Designing a nanobody against BolA

The surface this nanobody covers on BolA, a cell division protein from Pseudomonadota, is made of one face of a helix, a neighbouring strand and the loop that links them. It mixes nonpolar side chains with polar ones and exposed backbone. Every structure and outcome described here comes from computer prediction, not from experiment.

The target sequence is: MSVQSTIENKLNEALKPAFLEVVNESHQHAGHAHGSTDSHFKAVIVSSAFDGVGMVARHQHVYKILAEMMNNPIHALVLKTYTAEEWQKQQG

The starting nanobody is: QVQLVESGGGLVQAGGSLRLSCAASGRTFSIYFMGWFRQAPGKEREFVAVVLWDTDDTDYAHSVKGRFTISRDNAKNTVYLQMNSLKPEDTAVYYCAVSDLTYYNGLFKYWGQGTQVTVSS

Predicted starting complex, target first:
Amino acid sequence: MSVQSTIENKLNEALKPAFLEVVNESHQHAGHAHGSTDSHFKAVIVSSAFDGVGMVARHQHVYKILAEMMNNPIHALVLKTYTAEEWQKQQG
Amino acid sequence: QVQLVESGGGLVQAGGSLRLSCAASGRTFSIYFMGWFRQAPGKEREFVAVVLWDTDDTDYAHSVKGRFTISRDNAKNTVYLQMNSLKPEDTAVYYCAVSDLTYYNGLFKYWGQGTQVTVSS
């Protein structure tokens, strides 16, 4: 199972997101130390689990869900977290 | 490592305004969140406001929403906190903090020394 699929599975199970997009951006960082593949990811997560939760706390929560993968192999994980209401405004 | 220099604190009457600044220097390429926390005497440090470095995404504590505005100047690696309609309960030491994309324990890795804001009634 790929690193990306593992991230997707863990986030789907924990957050039951209405929308989830995980992008492997490791190719933009090729040649850097340790796991130039599967090292850099971005995730867009829309979930009711974020209702009433501030942005910093949302990030902390996601990083806890993925804790066993952080630094092995994930070197960097950029998150965009939304409630359904926030996501609707983003669609503009 | 990142160094943070805060300025703009002081004494102001209730209803007044202050603008805090925090300039980041050093290895700033991995900054992810930059924001403000505060700590009143006898209380735990609490979140105030944050901005993501690459976007316009911001967030605020409920107690300051509508009164405080965080903004940034990417050319200067500086974040500002415009504090309007100040109340005595806003009295605290205000700390600038930055996160690092590669630091997941505690999220915010670097902290300033703090600047005192005192709001008299």
């Amino acid at each position: 199972m790929s690193v990306q699929s593992t991230i997707e599975n863990k986030l789907n199970e924990a957050l039951k997101p209405a929308f989830l997009e995980v992008v492997n951006e490791s190719h933009q960082h090729a040649g850097h130390a340790h796991g130039s593949t599967d090292s850099h990811f971005k995730a867009v997560i829309v979930s009711s689990a974020f209702d009433g939760v501030g942005m910093v706390a949302r990030h902390q929560h996601v990083y806890k869900i993925l804790a066993e993968m952080m630094n092995n192999p994930i070197h960097a994980l950029v998150l965009k977290t939304y409630t359904a209401e926030e996501w609707q405004k983003q669609q503009g | 490592q990142v160094q943070l220099v805060e300025s703009g604190g002081g004494l102001v009457q209730a209803g007044g305004s202050l603008r805090l600044s925090c300039a980041a220097s050093g290895r700033t390429f991995s900054i992810y969140f930059m924001g403000w926390f505060r700590q009143a005497p006898g209380k735990e440090r609490e979140f105030v406001a944050v901005v993501l470095w690459d976007t316009d995404d911001t967030d605020y504590a409920h107690s300051v929403k509508g009164r405080f505005t965080i903004s940034r100047d990417n050319a200067k690696n500086t974040v500002y906190l415009q504090m309007n309609s100040l109340k005595p309960e806003d009295t605290a030491v205000y700390y600038c903090a930055v996160s690092d994309l590669t630091y997941y324990n505690g999220l915010f890795k670097y902290w300033g020394q703090g600047t005192q804001v005192t709001v008299s009634s």

Both chains are numbered sequentially, without an antibody numbering scheme. BolA's helix presents M55, V56, H59, Q60 and Y63, its loop M70, N71 and H75, and its strand A76 to K80. The nanobody meets them mainly with its three binding loops, CDR1, CDR2 and CDR3. Each mutant is made from the running best and compared with it.

What happens with D54I in CDR2 and Y104F in CDR3? This mutant is a much better predicted binder and becomes the running best. D54 had no lasting contact, whereas isoleucine rests against BolA's V78, a natural nonpolar partner. Y104 lay against the target's Y63 and M70 and hydrogen-bonded to the backbone of H75 and L77. Phenylalanine, lacking the hydroxyl, keeps only the Y63 contact. Several neighbouring contacts also shift, and neither mutation can take the credit alone.

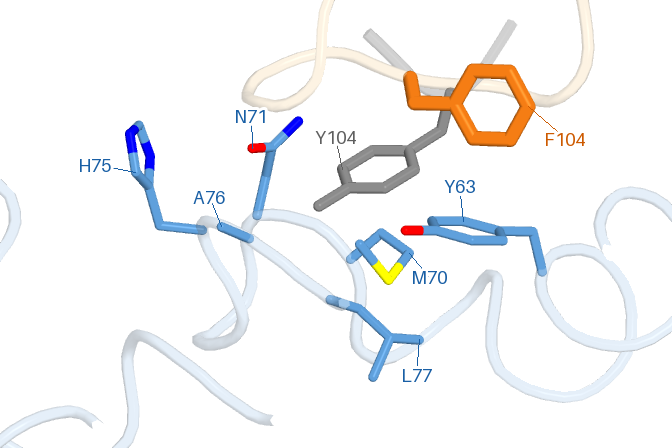
Y104F near BolA's Y63, M70 and H75, with the old side chain gray, the new one orange and target residues blue. In every panel, a dashed line is a polar contact in that particular model; only those that persist from model to model count as bonds in the text.

Can Y32F remove a hydroxyl from CDR1 as well? It is expected to hurt badly, and the model can no longer place the nanobody reliably. Y32 sat against BolA's H59 and Y63 and hydrogen-bonded to H59. Phenylalanine has the ring but cannot make that bond, which suggests that the bond helps fix the loop in place. Tyrosine stays.

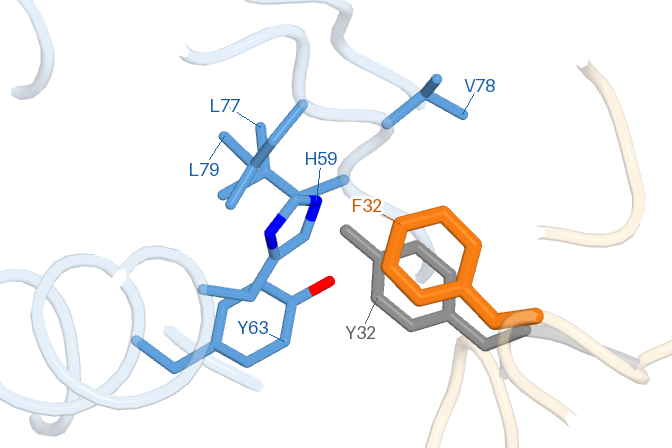
Y32F beside the target's H59, Y63 and L79.

How about D59L in CDR2? Predicted binding falls sharply, with no convincing bound arrangement, so the mutation is dropped. The nanobody's D59 touched BolA's M55 and hydrogen-bonded to its backbone. Leucine might seem a good neighbour for methionine, but it cannot accept a hydrogen bond and probably leaves that backbone without a partner.

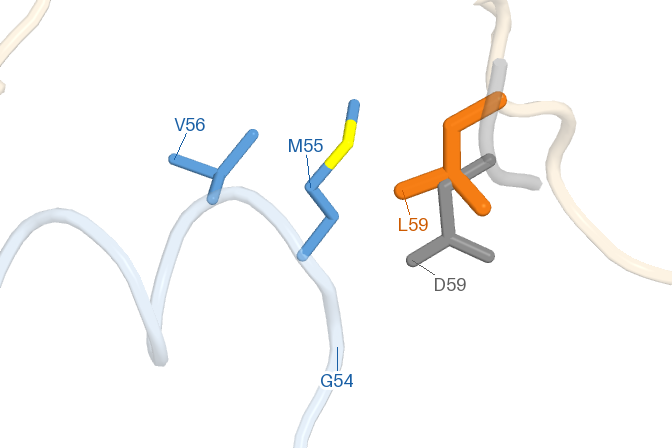
D59L next to BolA's G54, M55 and V56.

What do Y103S and G106Q do in CDR3? Together they give a poorer predicted binder, and neither is kept. Y103 only grazed BolA's N71, and serine finds no lasting partner. The backbone of G106 hydrogen-bonded to the target's Q60, but glutamine loses that bond and forms nothing steady in return. That loss is a plausible cause, though the serine may contribute.

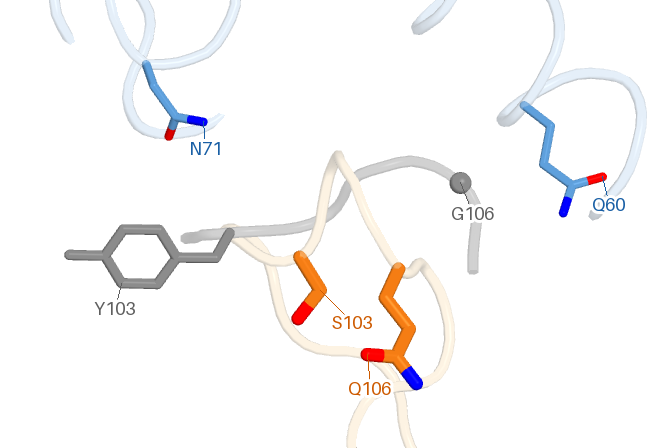
Y103S and G106Q with the target's Q60 and N71.

And G106L at the same glycine? This mutation is expected to help greatly, and the mutant becomes the running best. Leucine preserves the backbone bond to BolA's Q60 and adds a side chain that nestles against H59, Q60 and Y63. It probably fills space along the helix that glycine left empty. Elsewhere, the nanobody's D57 gains a salt bridge to the target's K80 and L101 reaches Y63, while L52 and T102 lose contacts.

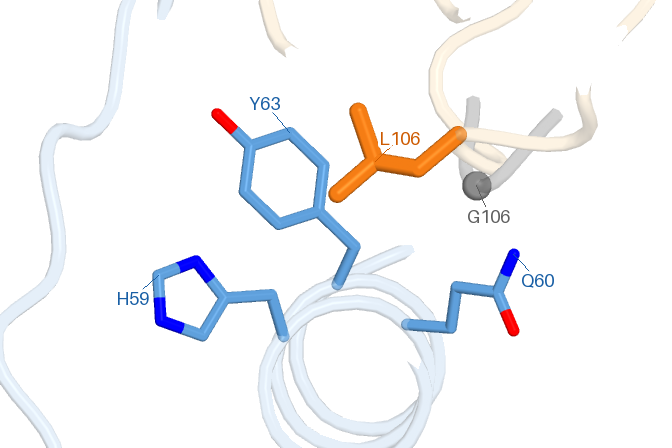
G106L among BolA's H59, Q60 and Y63.

What if I54D restores the original aspartate in CDR2 while L107A trims CDR3? Predicted binding is essentially unchanged, and the running best stays as it is. Aspartate now touches BolA's V78 as isoleucine did, and alanine skims Q60 as leucine did. Unless the two effects cancel, neither position depends much on a large nonpolar side chain in this setting.

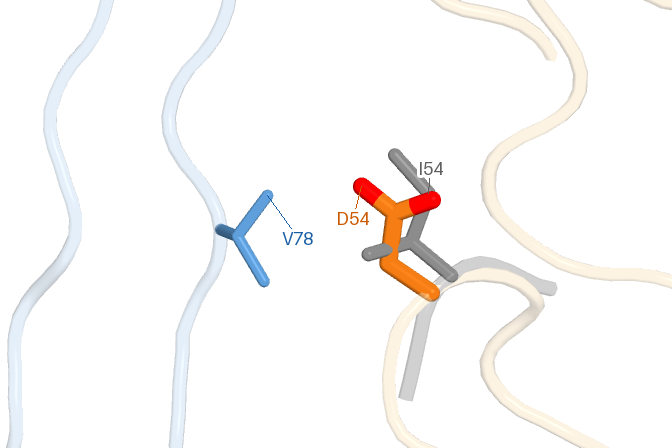
I54D beside the target's V78.

How do two histidines fare, F33H in CDR1 and F104H in CDR3? The result is a far poorer predicted binder with no dependable placement, and it is set aside. F33 covered BolA's M55, V56 and H59, while F104 by now lay along M70, N71 and H75. Histidine is smaller and more polar, so it may suit the oily M55 and V56 poorly, but this pair cannot show which change is responsible.

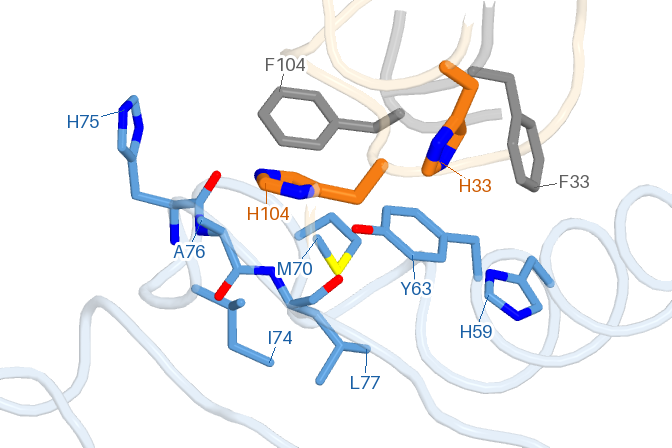
F104H and F33H laid onto the earlier design's pose, near BolA's H59, Y63, M70 and H75.

What comes of V50I in CDR2 with L106T in CDR3? The pair is expected to hurt severely and is not carried forward. Isoleucine meets BolA's V56 just as valine did. Threonine keeps the contact with Y63 but loses leucine's hold on H59 and Q60, including the backbone bond. The shorter, more polar side chain at 106 is the likelier cause, although V50I is not tested alone.

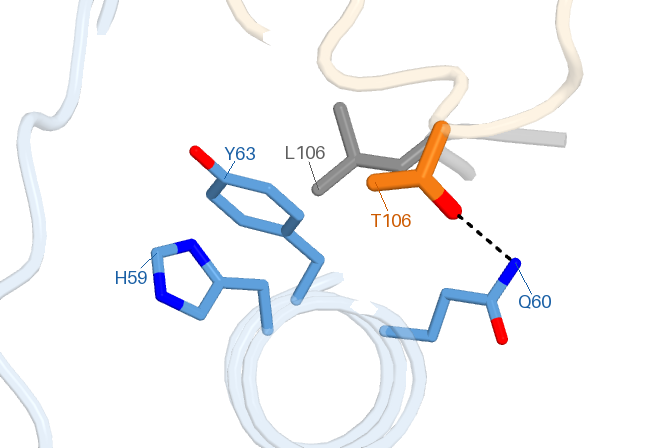
L106T facing the target's H59, Q60 and Y63.

What does Y32F do on the current design, joined by L101R in CDR3? The mutant is a poorer predicted binder, so both mutations are discarded. This time the complex is modelled with F32 still against BolA's H59 and Y63, but without the hydrogen bond. L101 had leaned on the target's Y63 and A76, whereas the charged, flexible arginine settles nowhere. Either loss could matter.

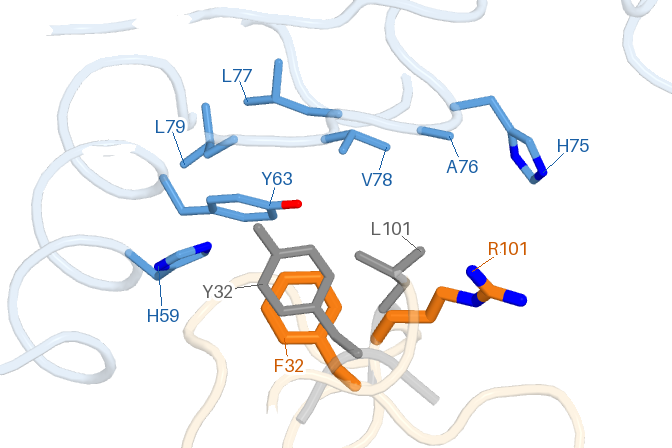
Y32F and L101R near BolA's H59, Y63 and A76.

Will glutamine serve in CDR1, as F33Q? Predicted binding suffers greatly, and no trustworthy complex emerges. The change replaces the ring that covered BolA's M55, V56 and H59 with a flexible polar chain. Because it is the only mutation here, it points to a need for a broad nonpolar surface at this position. Phenylalanine stays.

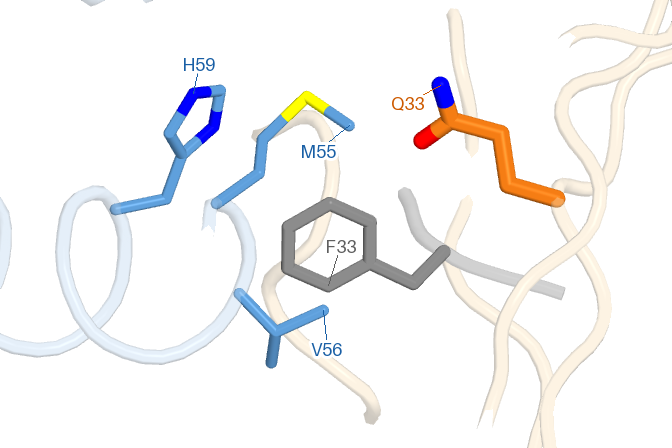
F33Q over the target's M55, V56 and H59.

What about glutamine one position earlier, as Y32Q? It makes a much poorer predicted binder and is not kept. Glutamine hydrogen-bonds to BolA's Y63, but tyrosine's bond to H59 and its ring contacts disappear. So do the salt bridge from the nanobody's D57 and the backbone bond from L106. Taken with Y32F, this suggests that the site needs both the ring and the hydroxyl.

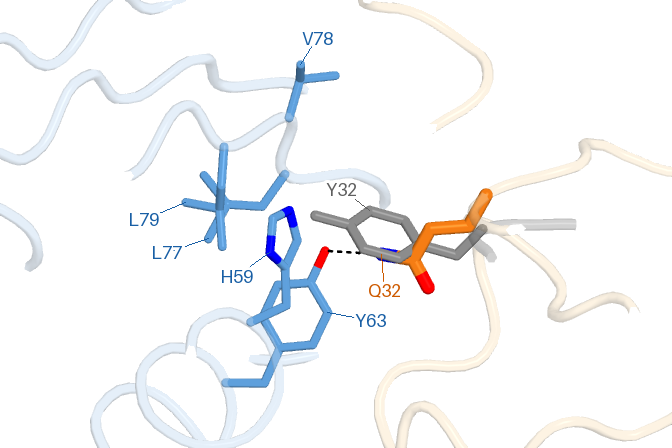
Y32Q beside BolA's H59 and Y63.

How does L52R in CDR2 combine with L101M in CDR3? The combination is expected to hurt heavily, leaving the binding position uncertain, and the running best stands. L52 only brushed BolA's M55, H59 and L79, while L101 touched Y63 and A76. Arginine may be hard to accommodate in a partly nonpolar spot near the positively charged K80, but the methionine could share the blame.

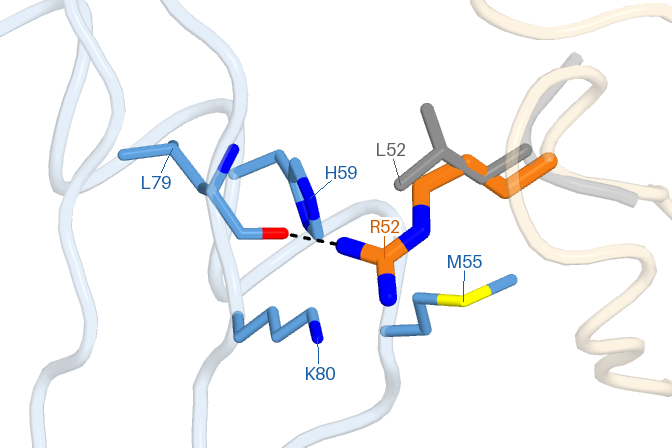
L52R near the target's M55, H59, L79 and K80.

What follows from L52M in CDR2 and F104G in CDR3? This mutant is a better predicted binder and takes over as the running best. Methionine, longer and more flexible than leucine, settles against BolA's H59 and V78. Glycine gives up the ring's contacts and only skims Y63, M70 and N71, while the backbone of the nanobody's T102 gains a hydrogen bond to N71. The gain could come from a better fit at 52, a freer CDR3 or both.

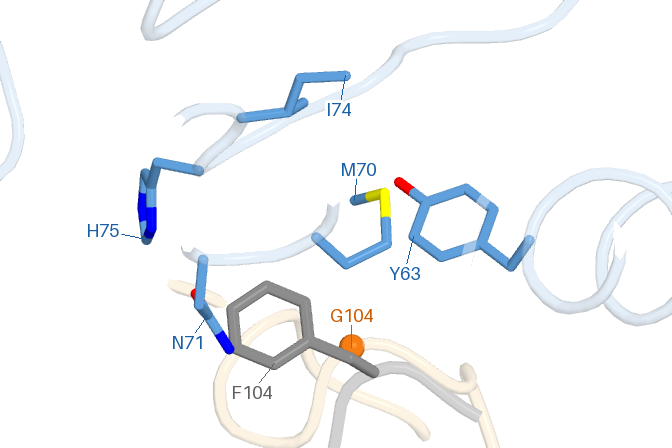
F104G beside BolA's Y63, M70, N71 and H75.

Does a ring suit CDR3 in L106F? It is expected to hurt a great deal, so leucine stays. Phenylalanine keeps the backbone bond to BolA's Q60 and the contact with Y63, but loses H59. The nanobody's L101 also leaves A76, and T102 loses its bond to N71. The ring may be too bulky for the space that leucine fills, displacing the loop.

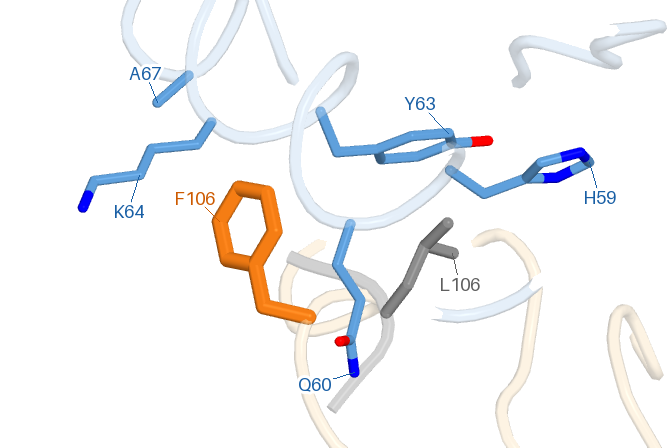
L106F against the target's H59, Q60 and Y63.

What is the effect of M52L and T55D, both in CDR2? Predicted binding weakens, and the mutant is passed over. Leucine touches BolA's M55 and H59 but lacks methionine's contact with V78. The nanobody's T55 rested against K80, whereas aspartate, despite its complementary charge, only grazes K80, K42 and V78. The bond from T102 to N71 goes too. The result fits a preference for methionine at 52 without isolating it.

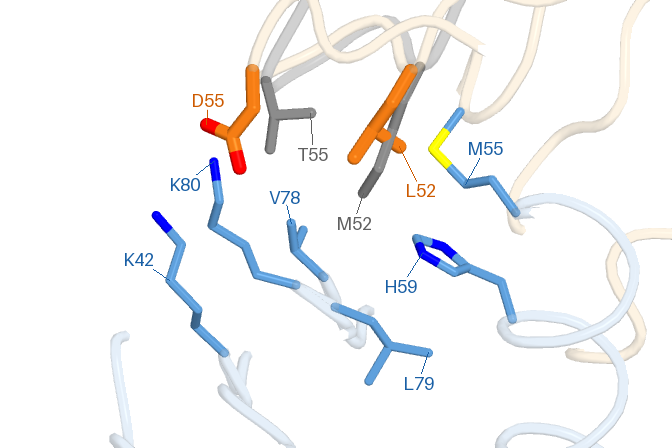
M52L and T55D near BolA's M55, H59, V78 and K80.

How do F33L in CDR1 and Y103M in CDR3 turn out? They yield a far poorer predicted binder and are left out. Methionine skims BolA's N71 much as tyrosine did. Leucine makes only glancing contact with M55 and V56 and loses H59. Position 33 is the likelier cause, suggesting that a nonpolar side chain there also needs phenylalanine's breadth.

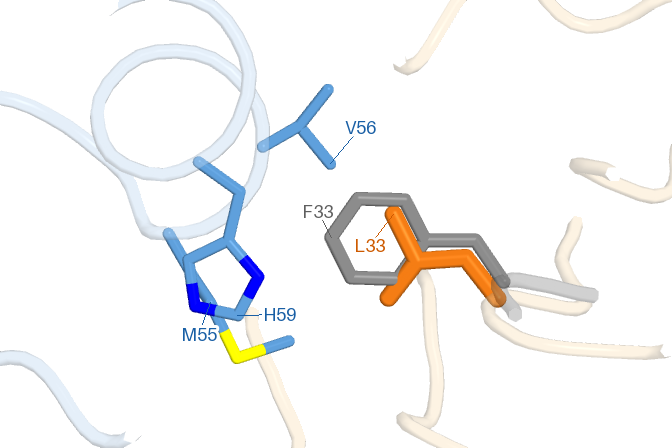
F33L over the target's M55, V56 and H59.

The best design overall carries L52M, D54I, Y104G and G106L. It is a far better predicted binder than the starting nanobody, and its interface is modelled with confidence.

Its sequence is: QVQLVESGGGLVQAGGSLRLSCAASGRTFSIYFMGWFRQAPGKEREFVAVVMWITDDTDYAHSVKGRFTISRDNAKNTVYLQMNSLKPEDTAVYYCAVSDLTYGNLLFKYWGQGTQVTVSS

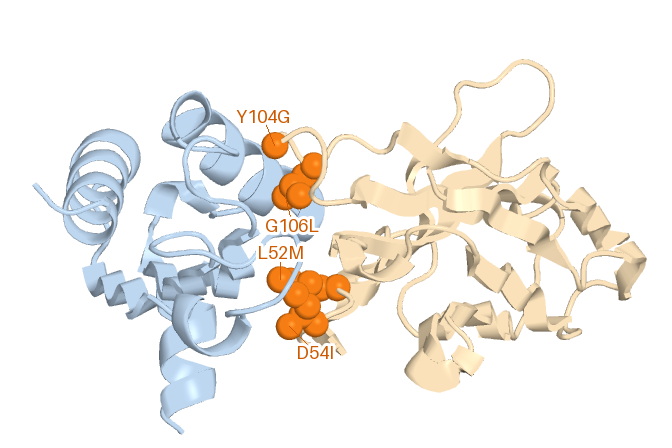
The final complex, with BolA pale blue, the nanobody pale orange and side chains that differ from the start as orange spheres.

The predictions favor a binder that closely surrounds BolA's H59 and its helix neighbours. On the nanobody, that means tyrosine at 32 to contact and hydrogen-bond with H59, phenylalanine at 33 to cover M55 and V56, and leucine at 106 to fit against H59 and Y63 while its backbone bonds to Q60. Aspartate at 59 supplies a partner for the backbone of the target's M55.

With less certainty, they favor methionine at 52 reaching toward BolA's V78 and leucine at 101 beside A76, with the nanobody's D57 paired to K80. Positions 54 and 107 appear tolerant, and 104 can do without a ring. The changes to avoid are removing the ring or hydroxyl at 32, making 33 smaller or polar, making 59 nonpolar, putting a polar or aromatic side chain at 106 and, more tentatively, placing arginine at 52 or 101.